The target was ribose 1,5-bisphosphate phosphokinase PhnN from Methylovirgula.

Target sequence: MSAWPGIFVCLVGPSGAGKDTLLRLAREKLAVEPGFSFPRRGVTRPPSAHEEHTELGEETFAEGLRDGRFALAWRAHGLGYAIGRDVLPALAAGDVVICNVSRDVIAAARQNFPHVAAVLVTASDHELARRLIARGRETSADIDQRLARNRDVFKHFVADFVIDNSGALPEAAEKLAAILRALRSAERRETAAGSMNNLI

Starting nanobody (both chains numbered sequentially): QVQLQESGGGLVQAGGSLRLSCAASGTISALAYMGWYRQAPGKQREWVAGIARTQWTMYADFVKGRFTISRDNAKNTVFLQMNSLKPEDTAVYYCNRNVGLRGRFEAPWGKGTQVTVSS

All structures and binding effects described here came from computational prediction, with none measured in a laboratory.

## Trial 1

When Y33->I/F105->M was introduced, the predicted complex was far weaker. Binder Y33, in CDR1, had rested against target F113 and P114, and binder F105, in CDR3, against target W4. The variant could not be placed reliably. Losing either aromatic ring might have been responsible.

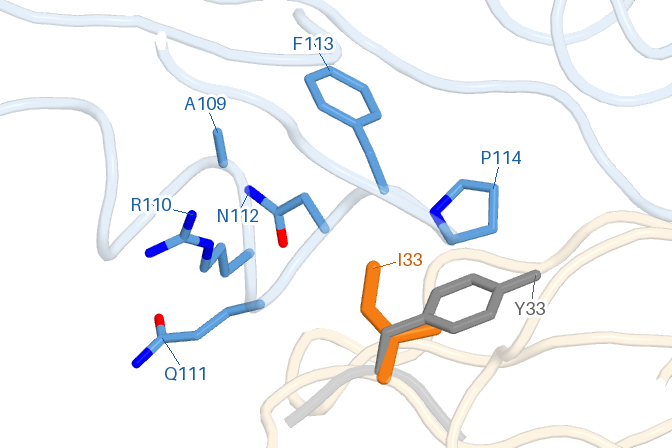
Y33->I overlaid on the earlier pose near target F113 and P114, with the old side chain gray, the new one orange and target residues blue. Throughout, dashed lines are the polar contacts of just the one model drawn; only those that persist from model to model count as bonds in the text.

## Trial 2

A52->V/R53->D/G100->A seemed to hurt predicted binding badly. In CDR2, binder A52 had touched target N112, while R53 had made a backbone hydrogen bond with target Q111. The backbone of CDR3 residue G100 had bonded to target H115. No dependable pose emerged to separate the effects of added bulk and reversed charge.

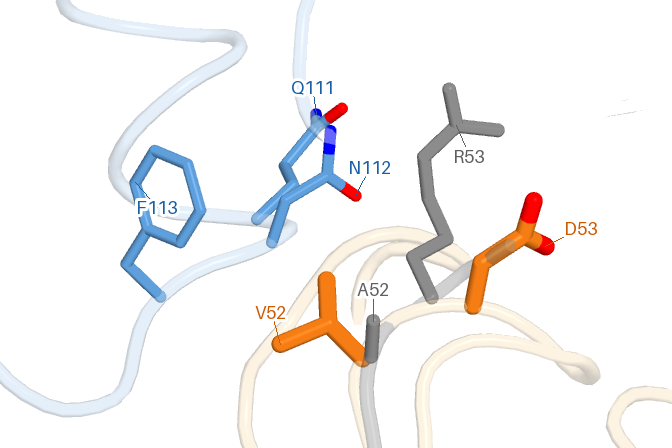
A52->V/R53->D overlaid on the earlier pose beside target Q111, N112 and F113.

## Trial 3

Swapping in M58->D/F105->Y left a much weaker predicted binder, with no trustworthy pose. Binder M58, in CDR2, had lain against target L88 and P114. A carboxylate probably suited that nonpolar patch poorly, although the hydroxyl added to the ring facing target W4 could also have contributed.

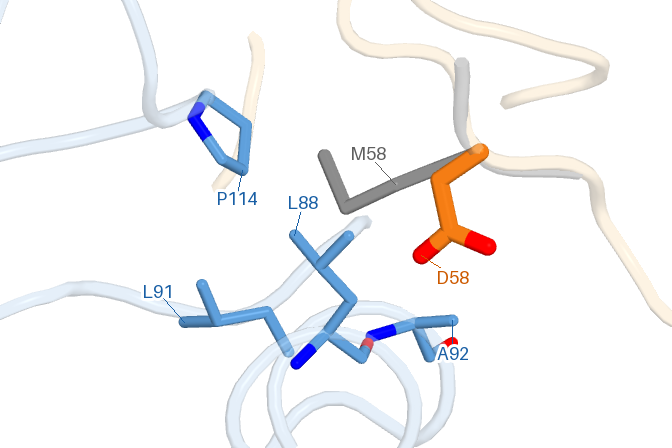
M58->D overlaid on the earlier pose among target L88, L91, A92 and P114.

## Trial 4

Grafting Y33->V onto the working design, still the starting sequence, greatly loosened its predicted grip and left its placement uncertain. This mutation isolated position 33. Like isoleucine earlier, valine presumably could not replace the broad ring surface covering target F113 and P114.

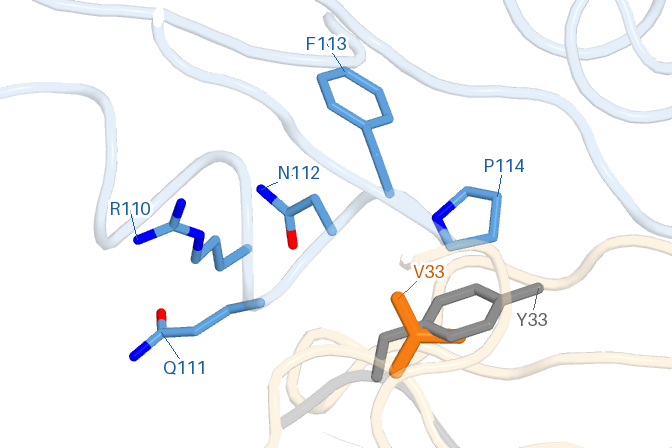
Y33->V overlaid on the earlier pose near target F113 and P114.

## Trial 5

With G100->D/G103->Q in CDR3, the modelled complex was about as tight as before. Binder D100 traded glycine's bond to target H115 for a salt bridge with target R110, but sat near the like charge of target D160. Binder Q103 found no lasting partner. The pose shifted, breaking the salt bridge from binder R45 to target E190 and the hydrogen bond from binder N98 to target P114. Gains and losses apparently cancelled, and neither mutation was kept.

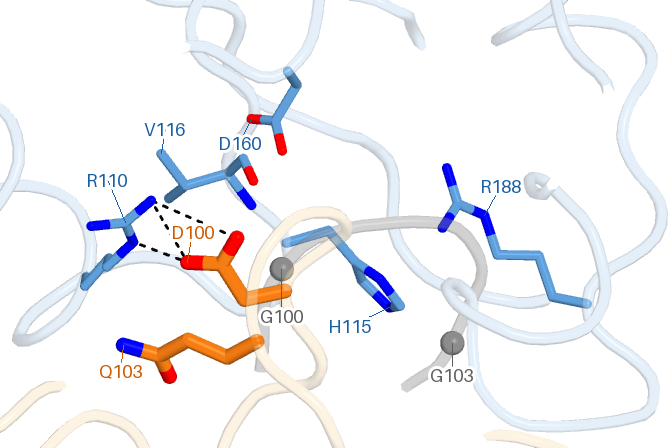
G100->D/G103->Q with target R110, H115, D160 and R188.

## Trial 6

A52->Y alone appeared very damaging to predicted binding. The binder's alanine had fitted against target N112, whereas the tyrosine variant had no reliable pose. The likely reading was that this spot had little room for a large ring.

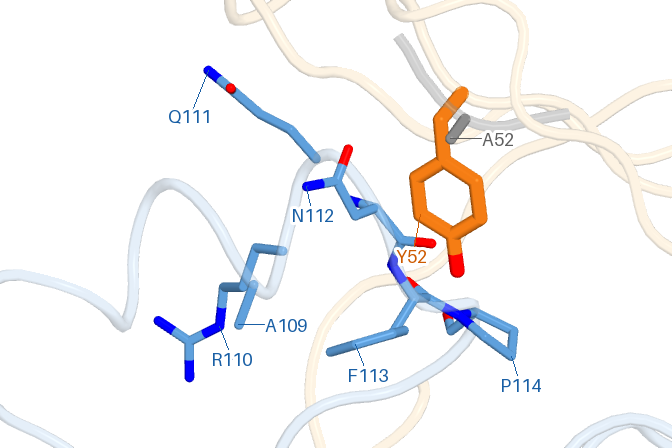
A52->Y overlaid on the earlier pose near target Q111, N112 and F113.

## Trial 7

Substituting A52->D/N98->R/G103->R gave a far poorer predicted binder whose position was unresolved. Binder N98, in CDR3, had touched target P114 and H115 and hydrogen-bonded to the P114 backbone. Arginine may have been too long there, but position 52 had also been enlarged again, so the cause stayed open.

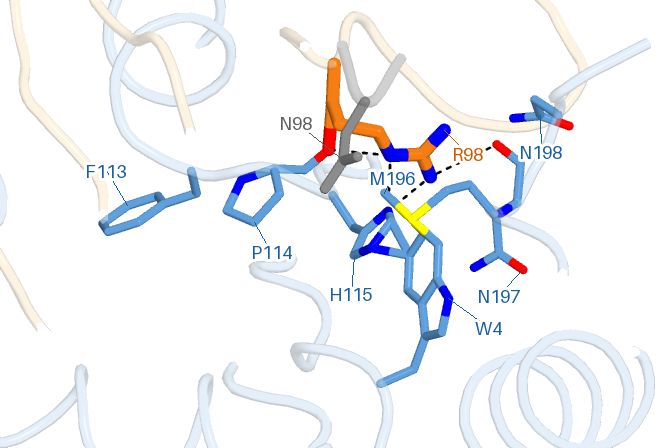
N98->R with target W4, F113, P114 and H115.

## Trial 8

Adding W56->N improved the working design's predicted grip, and the mutation was carried forward. The CDR2 tryptophan had spread over target F70, A71, R85 and L88. Asparagine retained the L88 contact and hydrogen-bonded to R85, while binder Y33 gained contact with target N112. A compact polar group evidently suited this partly charged surface better than a bulky ring.

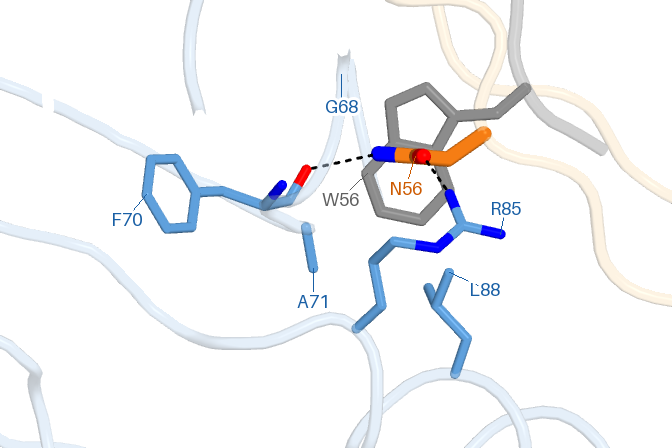
W56->N with target F70, A71, R85 and L88.

## Trial 9

When N56->D was introduced, the computed complex was weaker. Aspartate still touched target L88 and turned the hydrogen bond with target R85 into a salt bridge. However, the pose moved, and binder T54 and R45 lost their bonds to target N112 and E190, respectively. The new charge pair apparently did not repay those losses.

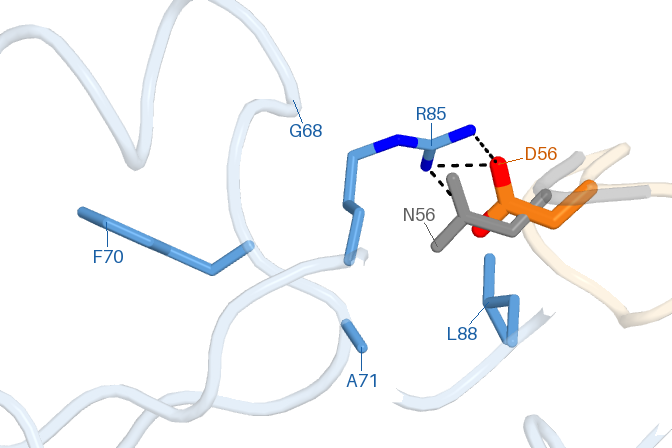
N56->D with target F70, R85 and L88.

## Trial 10

T57->V seemed not to matter for predicted binding and was not retained. The CDR2 threonine had no consistent target contact, and valine only grazed target L88. Exchanging a hydroxyl for a methyl probably meant little so far toward the edge of the interface.

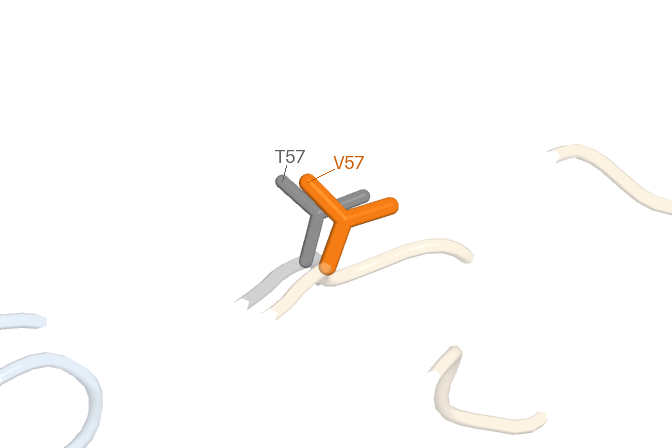
T57->V, with no target residue near enough to be drawn.

## Trial 11

Swapping in Y33->W/V99->G produced a stronger predicted binder, which became the working design. Binder W33 kept tyrosine's contacts with target N112, F113 and P114 and added a backbone-to-backbone hydrogen bond with target Q111, which binder A32 now touched too. In CDR3, V99 had lacked a regular partner, and glycine merely brushed target H115. The larger ring fitted a preference for aromatics at 33, but glycine's flexibility may have shared the credit.

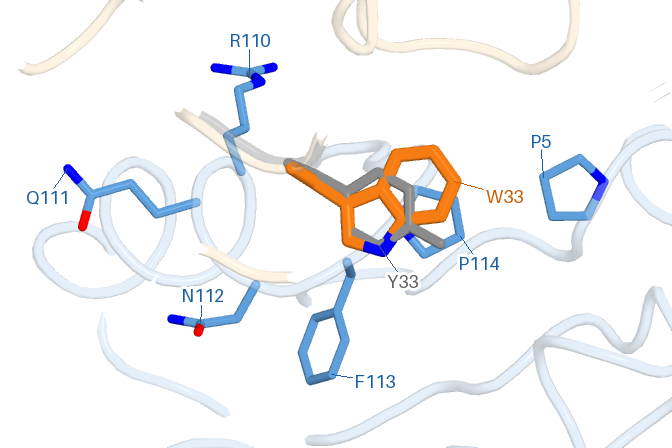
Y33->W with target Q111, N112, F113 and P114.

## Trial 12

Grafting on N56->Y/N98->K sharply loosened the predicted grip, leaving no credible pose. The pair removed two binder asparagines, one bonded to target R85 and the other to the backbone of target P114. Either a ring returning to 56 or a long cation at 98 could have been the problem.

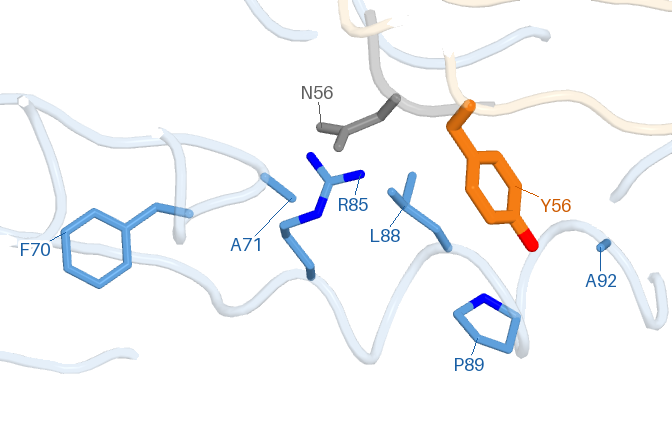
N56->Y with target F70, A71, R85 and L88.

## Trial 13

With R53->N/N98->Q/F105->V, the predicted complex was much weaker. Binder N53 lost arginine's hold on target Q111, and Q98 touched target P114 without hydrogen-bonding to it. Binder V105 still reached target W4. In the shifted pose, binder A32 and W33 also let go of Q111. New bonds formed to target F113 and H115, but apparently could not make up for that release.

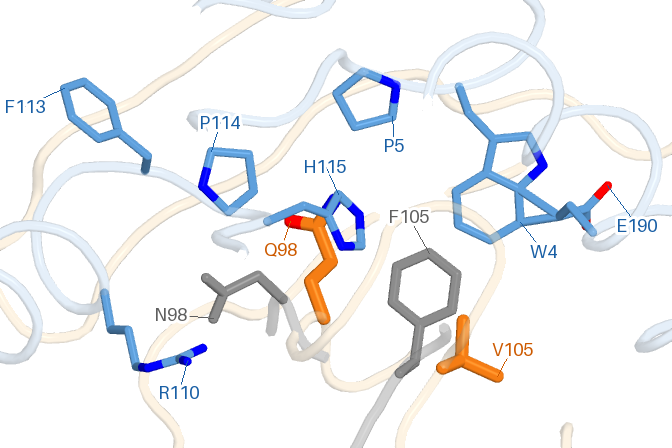
N98->Q/F105->V with target W4, P114 and H115.

## Trial 14

N98->D/L101->Y looked very harmful to predicted binding. Binder D98 left target P114 and hydrogen-bonded to H115 instead. In CDR3, L101 had touched target A117 and D160; tyrosine added I7, F161 and L183 but lost the backbone bond to H115. The pose shifted, and binder G100 and R102 lost hydrogen bonds to target V116 and G94, respectively. Broader contact at 101 was not enough in this pairing.

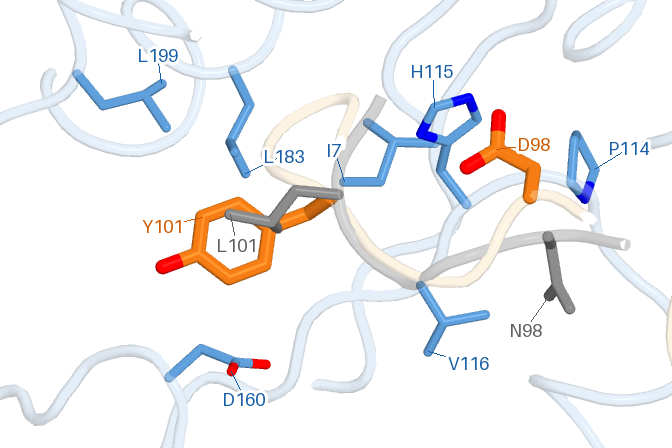
N98->D/L101->Y with target I7, P114, H115, D160 and L183.

## Trial 15

Exchanging in A32->H/R53->S/N98->Y left a far weaker binder in the prediction. Binder H32 and S53 largely withdrew from target Q111, and Y98 lay against target P114 and H115 without asparagine's hydrogen bond. As the pose moved, backbone bonds to target Q111, H115 and V116 disappeared, probably outweighing a new salt bridge between binder R102 and target D160.

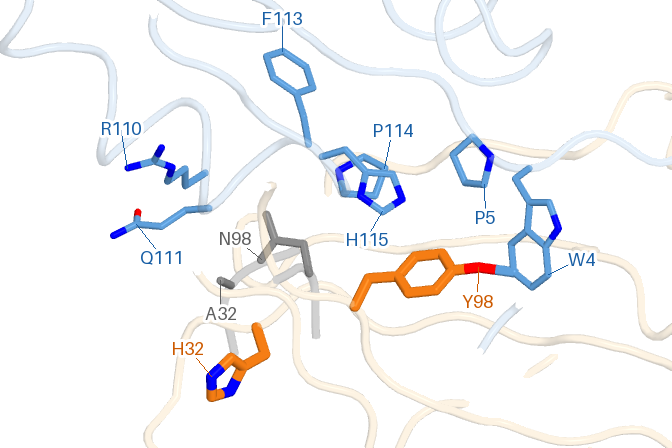
A32->H/N98->Y with target Q111, P114 and H115.

## Trial 16

Adding N56->Q/G103->E loosened the working design's modelled grip. Binder Q56 kept the contacts with target R85 and L88 and also bonded to the backbone of target N112, while binder E103 engaged nothing consistently. The pose shifted, costing CDR3 its backbone bonds to target H115 and V116. The longer amide may have displaced the binder, though its effect was not separated from the glutamate's.

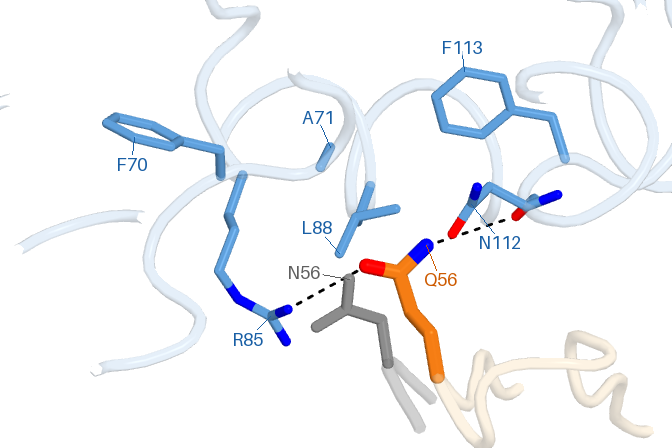
N56->Q with target R85, L88 and N112.

## Trial 17

When T54->N/L101->Y/G103->D was introduced, the predicted complex was tighter, and all three mutations were kept. In CDR2, T54 had hydrogen-bonded to target N112; asparagine held N112 through its own backbone and also bonded to the backbone of target A71. With the pose shifted, binder R53 and N56 gained bonds to target N112 and F70, respectively. Binder Y101 again covered target I7, A117, D160, F161 and L183, while D103 had no persistent partner.

The bonds from binder G100 and R102 were lost just as in trial 14. That earlier setback therefore probably reflected N98->D or the absence of these extra CDR2 bonds, although no mutation here was tested alone.

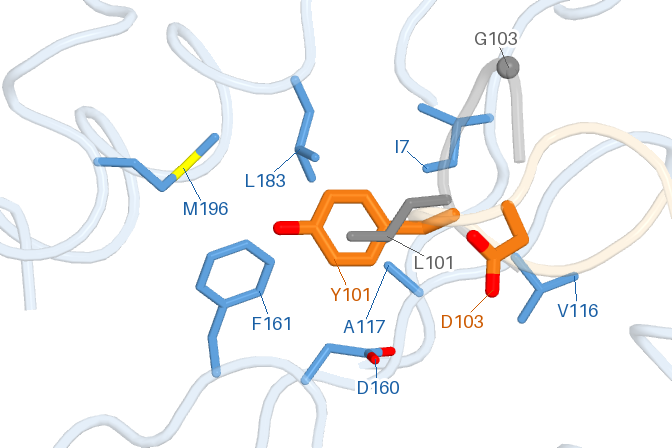
L101->Y/G103->D with target I7, A117, D160, F161 and L183.

## What the predictions favored

The best design overall carried Y33->W/T54->N/W56->N/V99->G/L101->Y/G103->D. It had a confidently modelled interface and far better predicted binding than the start.

Final sequence: QVQLQESGGGLVQAGGSLRLSCAASGTISALAWMGWYRQAPGKQREWVAGIARNQNTMYADFVKGRFTISRDNAKNTVFLQMNSLKPEDTAVYYCNRNGGYRDRFEAPWGKGTQVTVSS

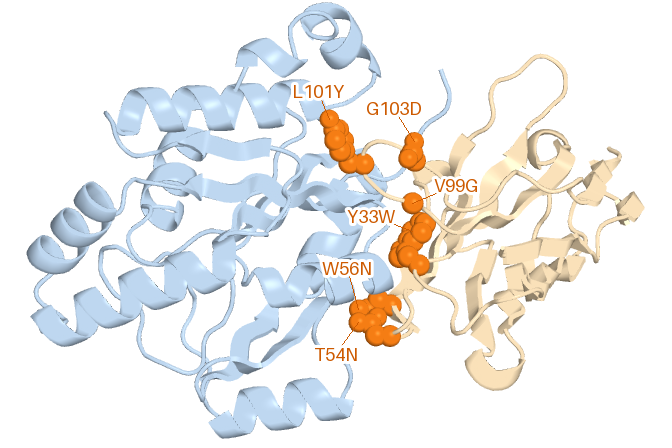
The whole final complex, with the target pale blue, the binder pale orange and side chains that differ from the start as orange spheres.

The predictions favored a binder built around the target stretch from Q111 to P114, with a large aromatic at binder 33, a small alanine at 52 and R53 held against target Q111. Asparagine was preferred at 56 beside target R85, the only gain traced to a single mutation. The best design also used asparagine at 54 to reach the target backbone, nonpolar M58 against target L88, L91, A92 and P114, and Y101 across target I7, F161 and L183. Binder Y37, W47 and F105 covered the target's N-terminal loop around W4 and P5.

The predictions argued against small branched residues at 33, a bulky ring at 52 and aspartate at 56. Every variant replacing R53, M58, N98 or F105 also fared far worse, though always alongside other mutations. Positions 57 and 103 offered little direct contact. Neither new salt bridges nor broader contact guaranteed a predicted gain, and the favored designs preserved the hydrogen bonds around target Q111 and N112.